Design review of a minibinder against a Micrococcaceae restriction endonuclease

The target is a restriction endonuclease from Micrococcaceae, or possibly one domain of it, with this sequence: MAADLAKVLRRLPDFIHVLQQRRPDWPIGEAIKDERELQVLVEALLRTLFDDVRPEDYTPSRGGANSRVDFVLPEVGVVVETKMTRETMSAKKLGEELLVDAGRYPAHPNCEAVVAYVYDPDKRLQNPRGIERDLTQMTGSGIAFFCVIS

Its site is a mostly helical, hydrophobic surface bordered by loops and charged side chains. The starting binder has 76 residues: MSEKEMEEALERLLEEGDEESANEVIRIIREYAEEDFSSEGKEMLEEADEAVEEGDIDEAIRLLIILAMAFMAINQ

The binder's fourth helix lies across target Val8, Leu12, Phe15, Leu45 and Leu49. Its first helix reaches target Arg11, Val18 and Arg22, and the loop before its third helix meets the target from Arg47 to Asp51. All structures here are modelled, and every binding effect is predicted from them rather than measured. Each round applies swaps to the best binder so far, called the parent sequence.

Round 1, Leu14Ile + Gln76Met, ranks about level with the parent sequence and is not kept. Binder Ile14 still touches target Val18 but trades packing against Arg22 for a backbone hydrogen bond. Binder Met76 settles against target Lys7, to no apparent benefit.

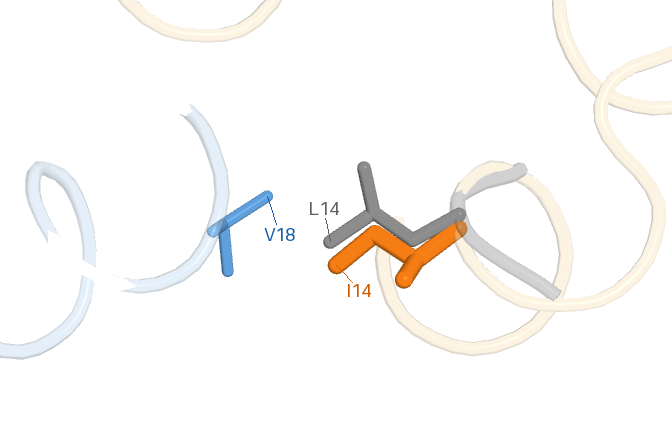
Leu14Ile near target Val18, with the old binder laid onto the new pose, the old side chain gray, the new one orange and the target blue. These views use one predicted model apiece and draw its polar contacts as dashes; the discussion ignores those that don't recur across predictions.

Round 2, Ile61Trp + Gln76Asn, is computed to be neutral and is set aside. Binder position 61 moves from target Trp26 to Val18 and Arg22, while binder Asn76 meets target Lys7. The large ring seems to exchange one contact surface for another of similar value.

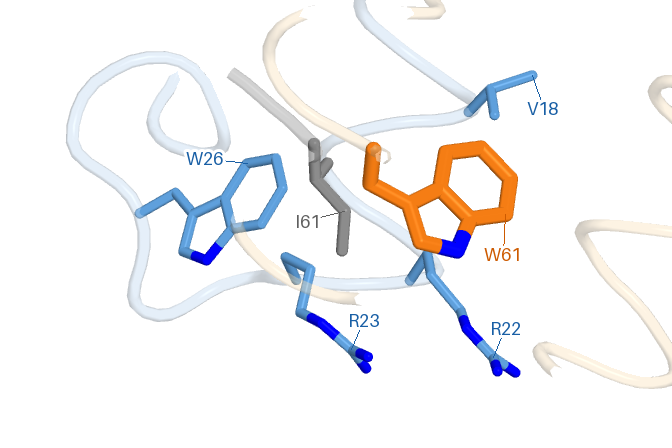
Ile61Trp among target Val18, Arg22, Arg23 and Trp26.

Round 3, Leu14Tyr + Ala70Pro, ranks worse. Tyrosine keeps target Val18 and Arg22 as partners, while proline holds target Leu49 and shifts from Thr48 to Leu45. Other contacts rearrange, and binder Glu7 loses its salt bridge to target Arg11. Proline lacks the backbone hydrogen a helix needs, so distortion of the fourth helix is a plausible cause.

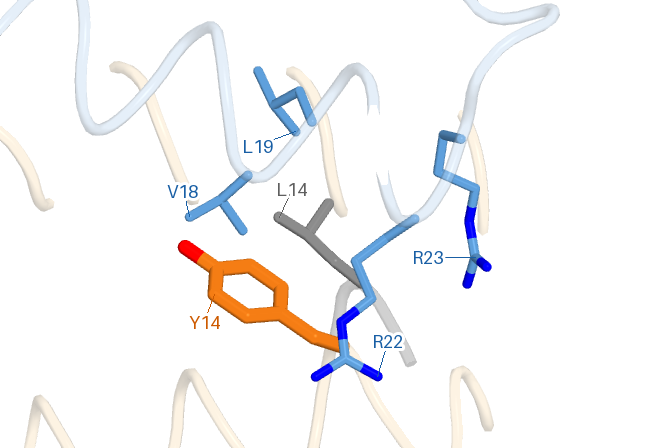
Leu14Tyr beside target Val18, Leu19, Arg22 and Arg23.

Round 4, Met1Ser + Glu11Leu + Ile65Phe, is expected to enhance affinity, and all three swaps enter the parent sequence. Where binder Ile65 met target Leu19, phenylalanine lies against target Leu12 and Phe15. Binder Glu11 only grazed target Arg22, whereas leucine rests on target Val18. Position 1 has no steady contact either way. Better coverage of hydrophobic surface probably explains the gain, though no single swap can be credited.

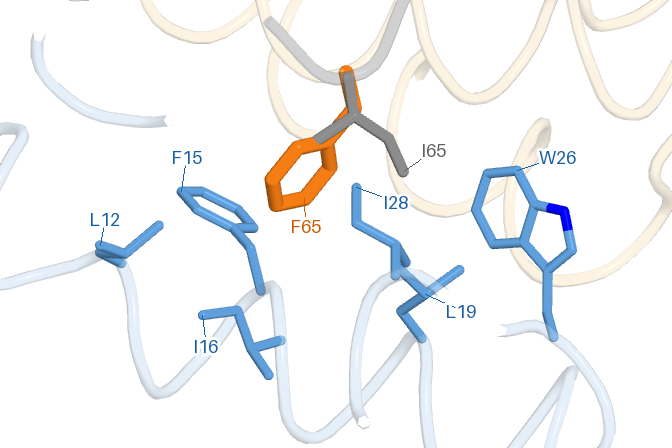
Ile65Phe with target Leu12, Phe15, Ile16, Leu19, Trp26 and Ile28.

Round 5, Glu15Trp + Asp58His, leaves the ranking about the same, so the parent sequence stands. Binder position 15 gives up a salt bridge with target Arg22 but adds contact with Val18 and backbone hydrogen bonds to Arg22 and Arg23. Histidine adds a hydrogen bond to target Trp26. The gains and the loss may cancel.

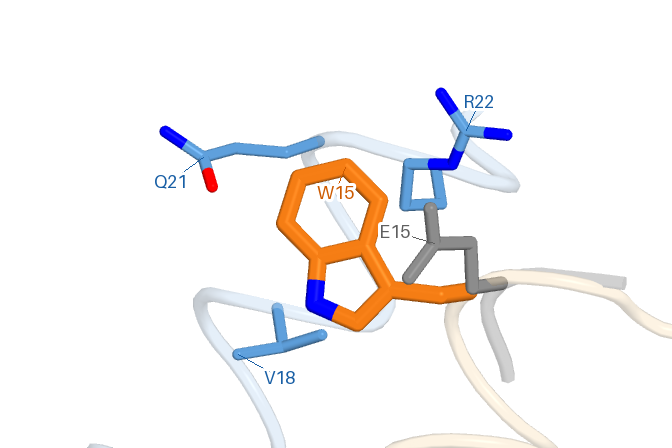
Glu15Trp near target Val18, Gln21 and Arg22.

Round 6, Asp36Glu + Arg62Ile + Gln76Phe, is expected to leave affinity much as it is and is not adopted. Binder position 36 still only skims target Leu49, isoleucine engages target Trp26, and phenylalanine loses the glutamine's contacts with target Asp4 and Lys7. These positions appear fairly permissive.

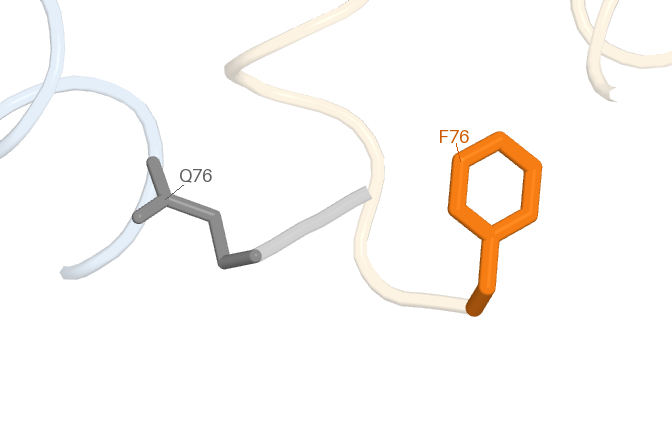
Gln76Phe, with the old binder laid onto the new pose and no target residue close enough to draw.

Round 7, Leu13Glu + Gly41Ser + Ile61Trp, ranks far worse and yields no reliable pose. In the parent sequence, Leu13 lies at the fringe of target Arg23, Gly41 brushes target Arg47 and Thr48, and Ile61 meets target Trp26. Tryptophan was tolerated in round 2, which points toward the other swaps, although it might now crowd binder Phe65.

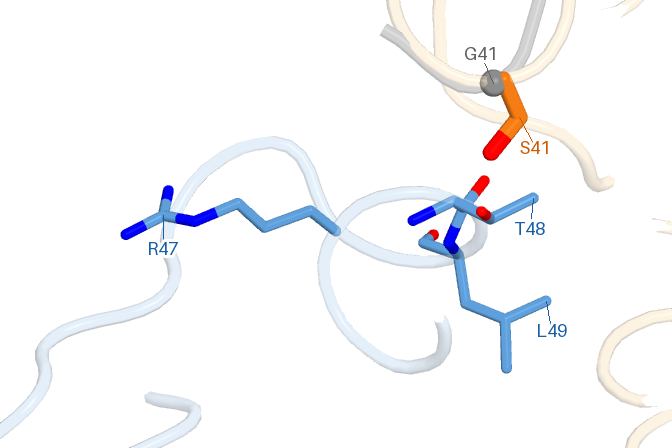
Gly41Ser laid onto the earlier pose, beside target Arg47, Thr48 and Leu49.

Round 8, Leu10Phe + Leu14Gln + Gly41Leu, is computed to be strongly unfavorable, and the binder cannot be placed with confidence. The two original leucines covered target Phe15 and Val18, respectively, and added bulk or polarity could spoil that fit. Replacement of binder Gly41 is shared with round 7, suggesting little room for a side chain there.

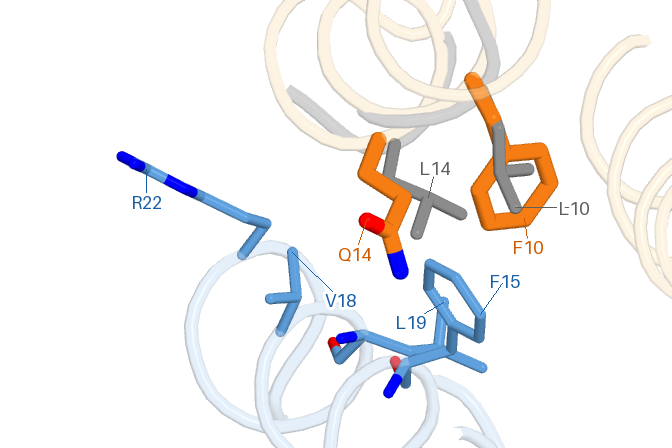
Leu14Gln and Leu10Phe laid onto the earlier pose, with target Phe15, Val18, Leu19 and Arg22.

Round 9, Arg62Leu + Ile66Thr + Ile74Asn, is expected to reduce affinity. Leucine finds no steady partner, threonine keeps target Ala44 but loses Leu41, and asparagine stays against target Leu49. Both isoleucines faced nonpolar side chains, so the likely cost is burying polar groups without hydrogen-bond partners.

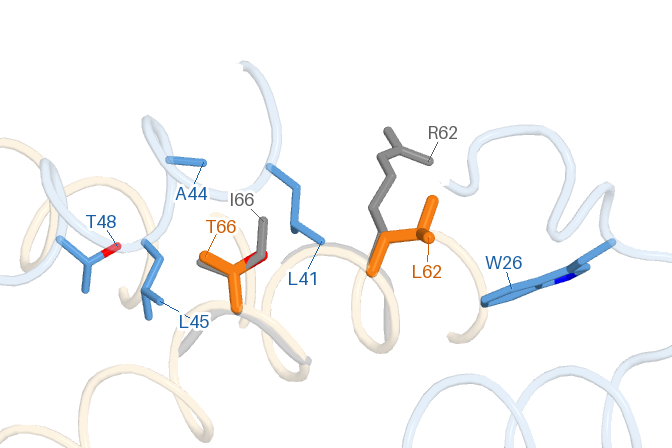
Ile66Thr and Arg62Leu with target Trp26, Leu41, Ala44, Leu45 and Thr48.

Round 10, Ile61Leu + Ala70Glu, ranks far worse, leaving the bound arrangement uncertain. The swap facing target Trp26 is conservative. Binder Ala70, however, sat against target Thr48 and Leu49, and forcing a longer, charged side chain into that space is the likelier problem.

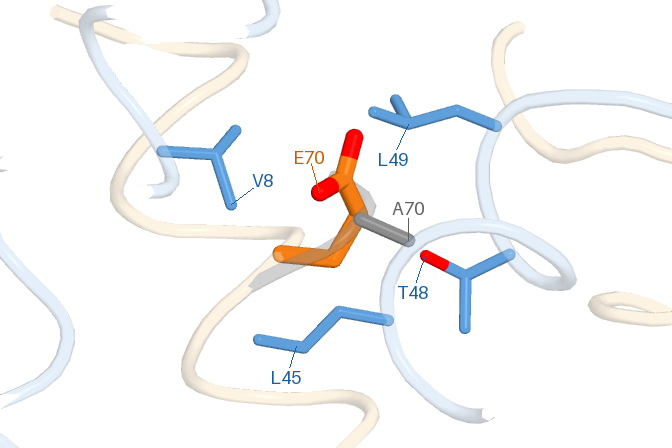
Ala70Glu among target Val8, Leu45, Thr48 and Leu49.

Round 11, Leu10Pro + Phe37Glu + Arg62Lys, is expected to reduce affinity sharply, and no dependable complex emerges. Proline may disrupt the first helix where it met target Phe15, and glutamate puts a charge where a ring covered target Thr48 and Leu49. Either seems more damaging than the charge-preserving lysine.

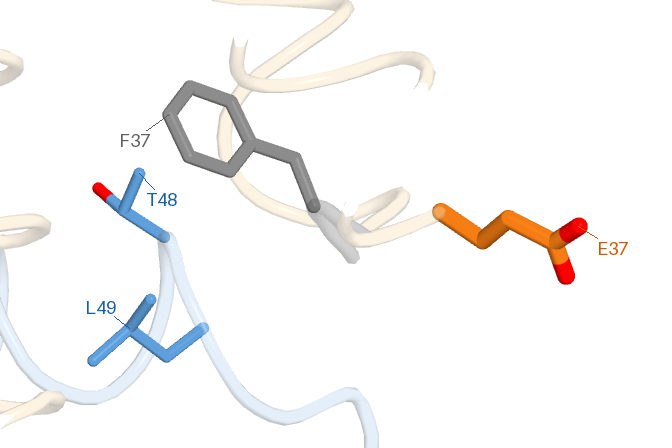
Phe37Glu laid onto the earlier pose, next to target Thr48 and Leu49.

Round 12, Gly17Lys + Ser38Phe, is computed to be highly unfavorable, with the pose unresolved. Binder Ser38 hydrogen-bonded to the backbone of target Arg47 and Thr48 while nestling against Phe50 and Asp51, a close fit that probably cannot admit a ring. Losing a flexible loop glycine near target Arg23 may also contribute.

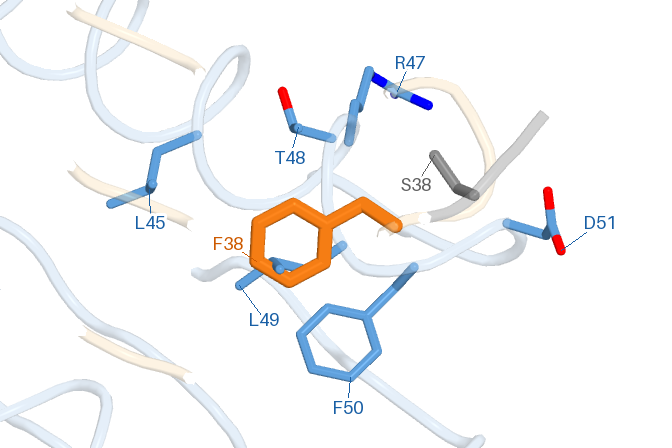
Ser38Phe laid onto the earlier pose, with target Leu45 and Arg47 through Asp51.

Round 13, Phe37Gln + Glu40Leu + Leu67Lys, ranks far worse. Glutamine scarcely reaches target Thr48 and Leu49, which the ring covered. Leucine maintains contact with target Arg47, and position 67 remains marginal to target Thr48. Binder Ile66 and Ala70 lose target Ala44 and Thr48, respectively, suggesting that the polar replacements loosen this whole region.

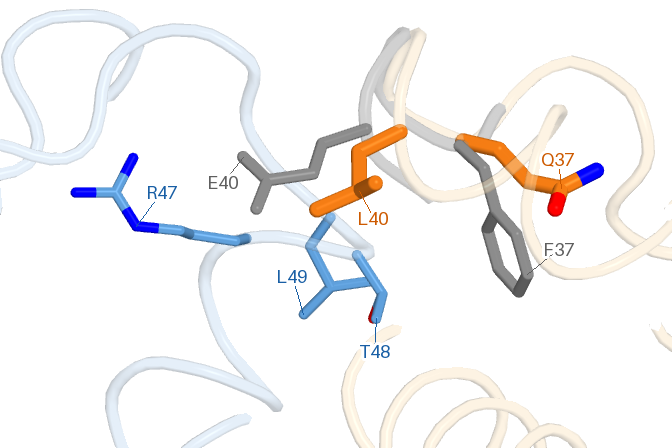
Phe37Gln and Glu40Leu beside target Arg47, Thr48 and Leu49.

Round 14, Leu14Ile + Ser38Ala, is computed to be neutral and is not carried forward. Isoleucine extends from target Val18 to Leu19, Arg22 and Arg23. Alanine loses the serine's side-chain hydrogen bonds but preserves the backbone-to-backbone bond with target Thr48. Small size may matter more than the hydroxyl at binder position 38, unless the isoleucine masks a loss.

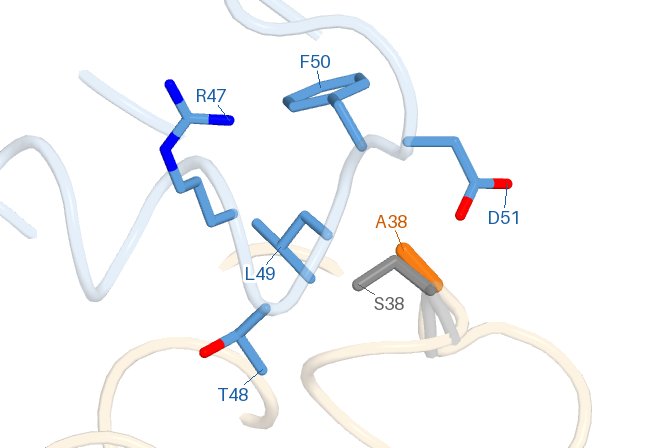
Ser38Ala alongside target Arg47 through Asp51.

Round 15, Met69Leu + Ala73Val, is computed to be favorable, and both swaps join the parent sequence. Binder Ala73 touched only target Val8, whereas valine also reaches Asp4, Leu5 and Leu49. Binder position 69 keeps target Val8 and exchanges Leu12 for Phe15. Valine's extra methyl groups plausibly fill spare hydrophobic space, but their effect cannot be separated from the leucine's.

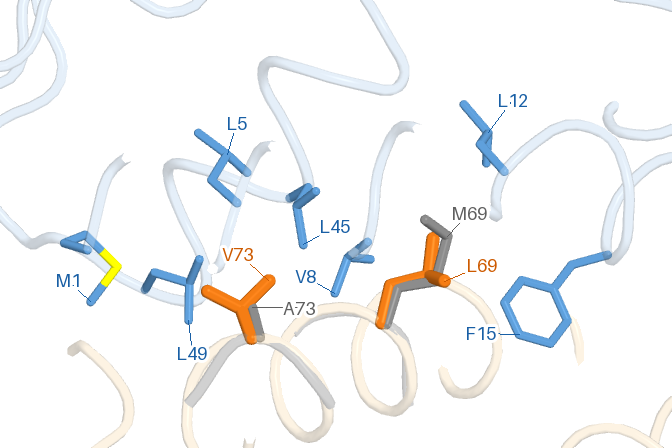
Ala73Val and Met69Leu with target Met1, Leu5, Val8, Leu12, Phe15, Leu45 and Leu49.

Round 16, Glu16Ala + Glu40Ala + Ile66Val, ranks alongside the parent sequence, which is retained. Binder Ala16 makes a backbone hydrogen bond to target Arg23, while binder Ala40 nearly loses target Arg47. Valine contacts target Ala44 and adds Leu45. It resembles threonine in shape, so its tolerance fits the idea that polarity hurt in round 9.

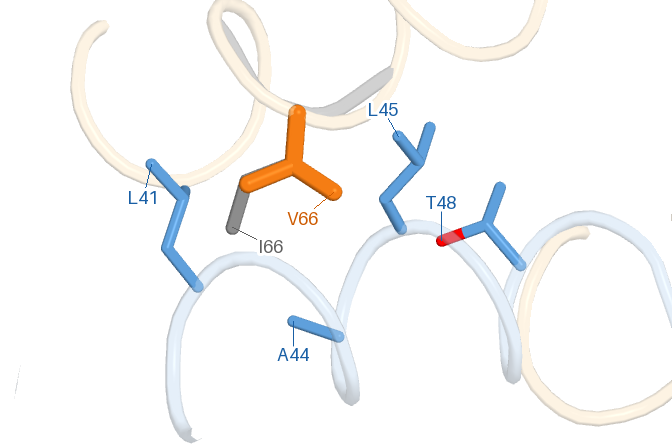
Ile66Val near target Leu41, Ala44, Leu45 and Thr48.

Round 17, Glu7Gln + Glu15Tyr + Glu40Arg, is expected to have little effect on affinity and is not kept. Glutamine replaces the salt bridge to target Arg11 with a hydrogen bond. Tyrosine keeps target Arg22 and adds Val18, and arginine only grazes target Arg47 and Asp51. These three negative charges on the binder appear dispensable.

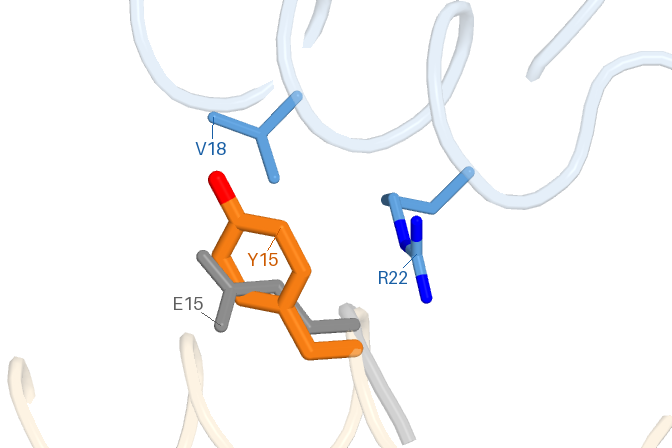
Glu15Tyr beside target Val18 and Arg22.

Round 18, Phe37Gly + Ala70Phe, ranks far worse and gives no trustworthy pose. Both original residues lay against target Thr48, with the alanine also meeting Leu49. Removing one ring probably leaves a gap, while adding the other probably overfills a tight space.

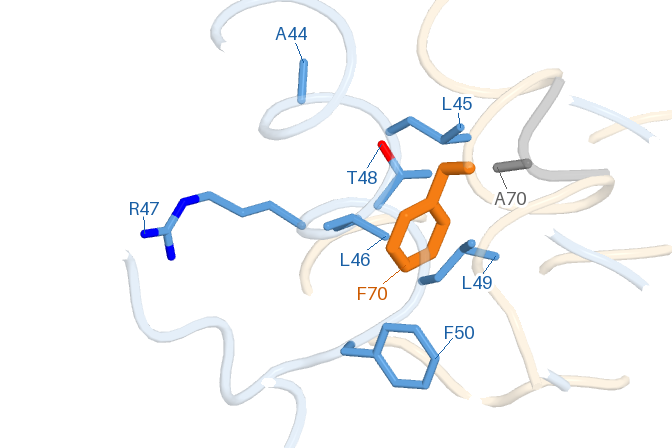
Ala70Phe laid onto the earlier pose, with target Ala44 through Phe50.

Round 19, Glu40Arg + Met44Phe + Ala70Leu, is computed to be very unfavorable, with no convincing placement of the binder. The arginine was tolerated in round 17, so suspicion falls on the added bulk near target Thr48 and Leu49. Every replacement of binder Ala70 has accompanied a decline, although phenylalanine in place of Met44, which only brushed the target, could also disturb the fold.

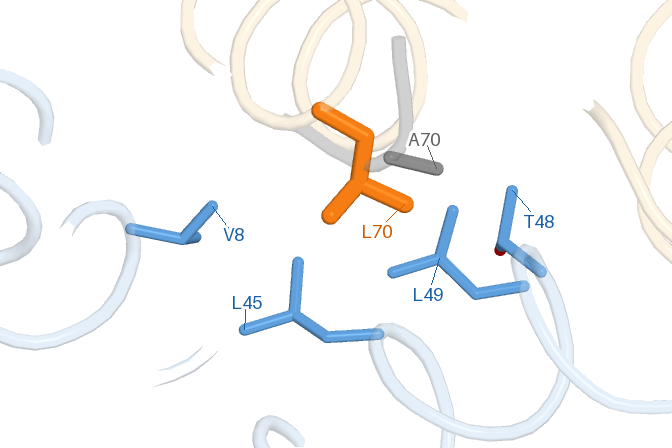
Ala70Leu among target Val8, Leu45, Thr48 and Leu49.

The best design comes from round 15 and carries Met1Ser + Glu11Leu + Ile65Phe + Met69Leu + Ala73Val. It ranks far better than the start, and its interface is predicted with confidence. Its sequence is: SSEKEMEEALLRLLEEGDEESANEVIRIIREYAEEDFSSEGKEMLEEADEAVEEGDIDEAIRLLFILALAFMVINQ

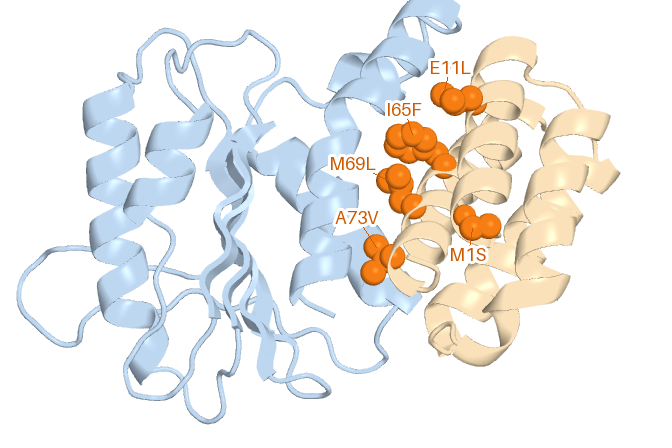
The final complex, with the target pale blue, the binder pale orange and side chains that differ from the start as orange spheres.

The predictions favor a hydrophobic fourth helix with carefully sized side chains. In the best design, aromatic Phe65 covers target Leu12, Phe15 and Ile28, while aliphatic Leu69 and Val73 together cover target Leu5, Val8, Phe15 and Leu49. Binder positions 66 and 74 appear best kept nonpolar, and position 70 as alanine against target Thr48 and Leu49. On the first helix, leucines at 10, 11 and 14 extend the coverage over target Phe15, Val18 and Leu19.

In the binder's loop, the predictions favor phenylalanine at 37 and a small residue at 38 whose backbone can pair with target Thr48, with glycine nearby at 41. Binder positions 7, 15, 40, 58 and 76 accept varied chemistry without clear gain. Because the swaps came in groups, these preferences are inferences, but the models argue against proline within the contacting helices, polar replacements for hydrophobic contacts, and added bulk at binder positions 38, 41 and 70.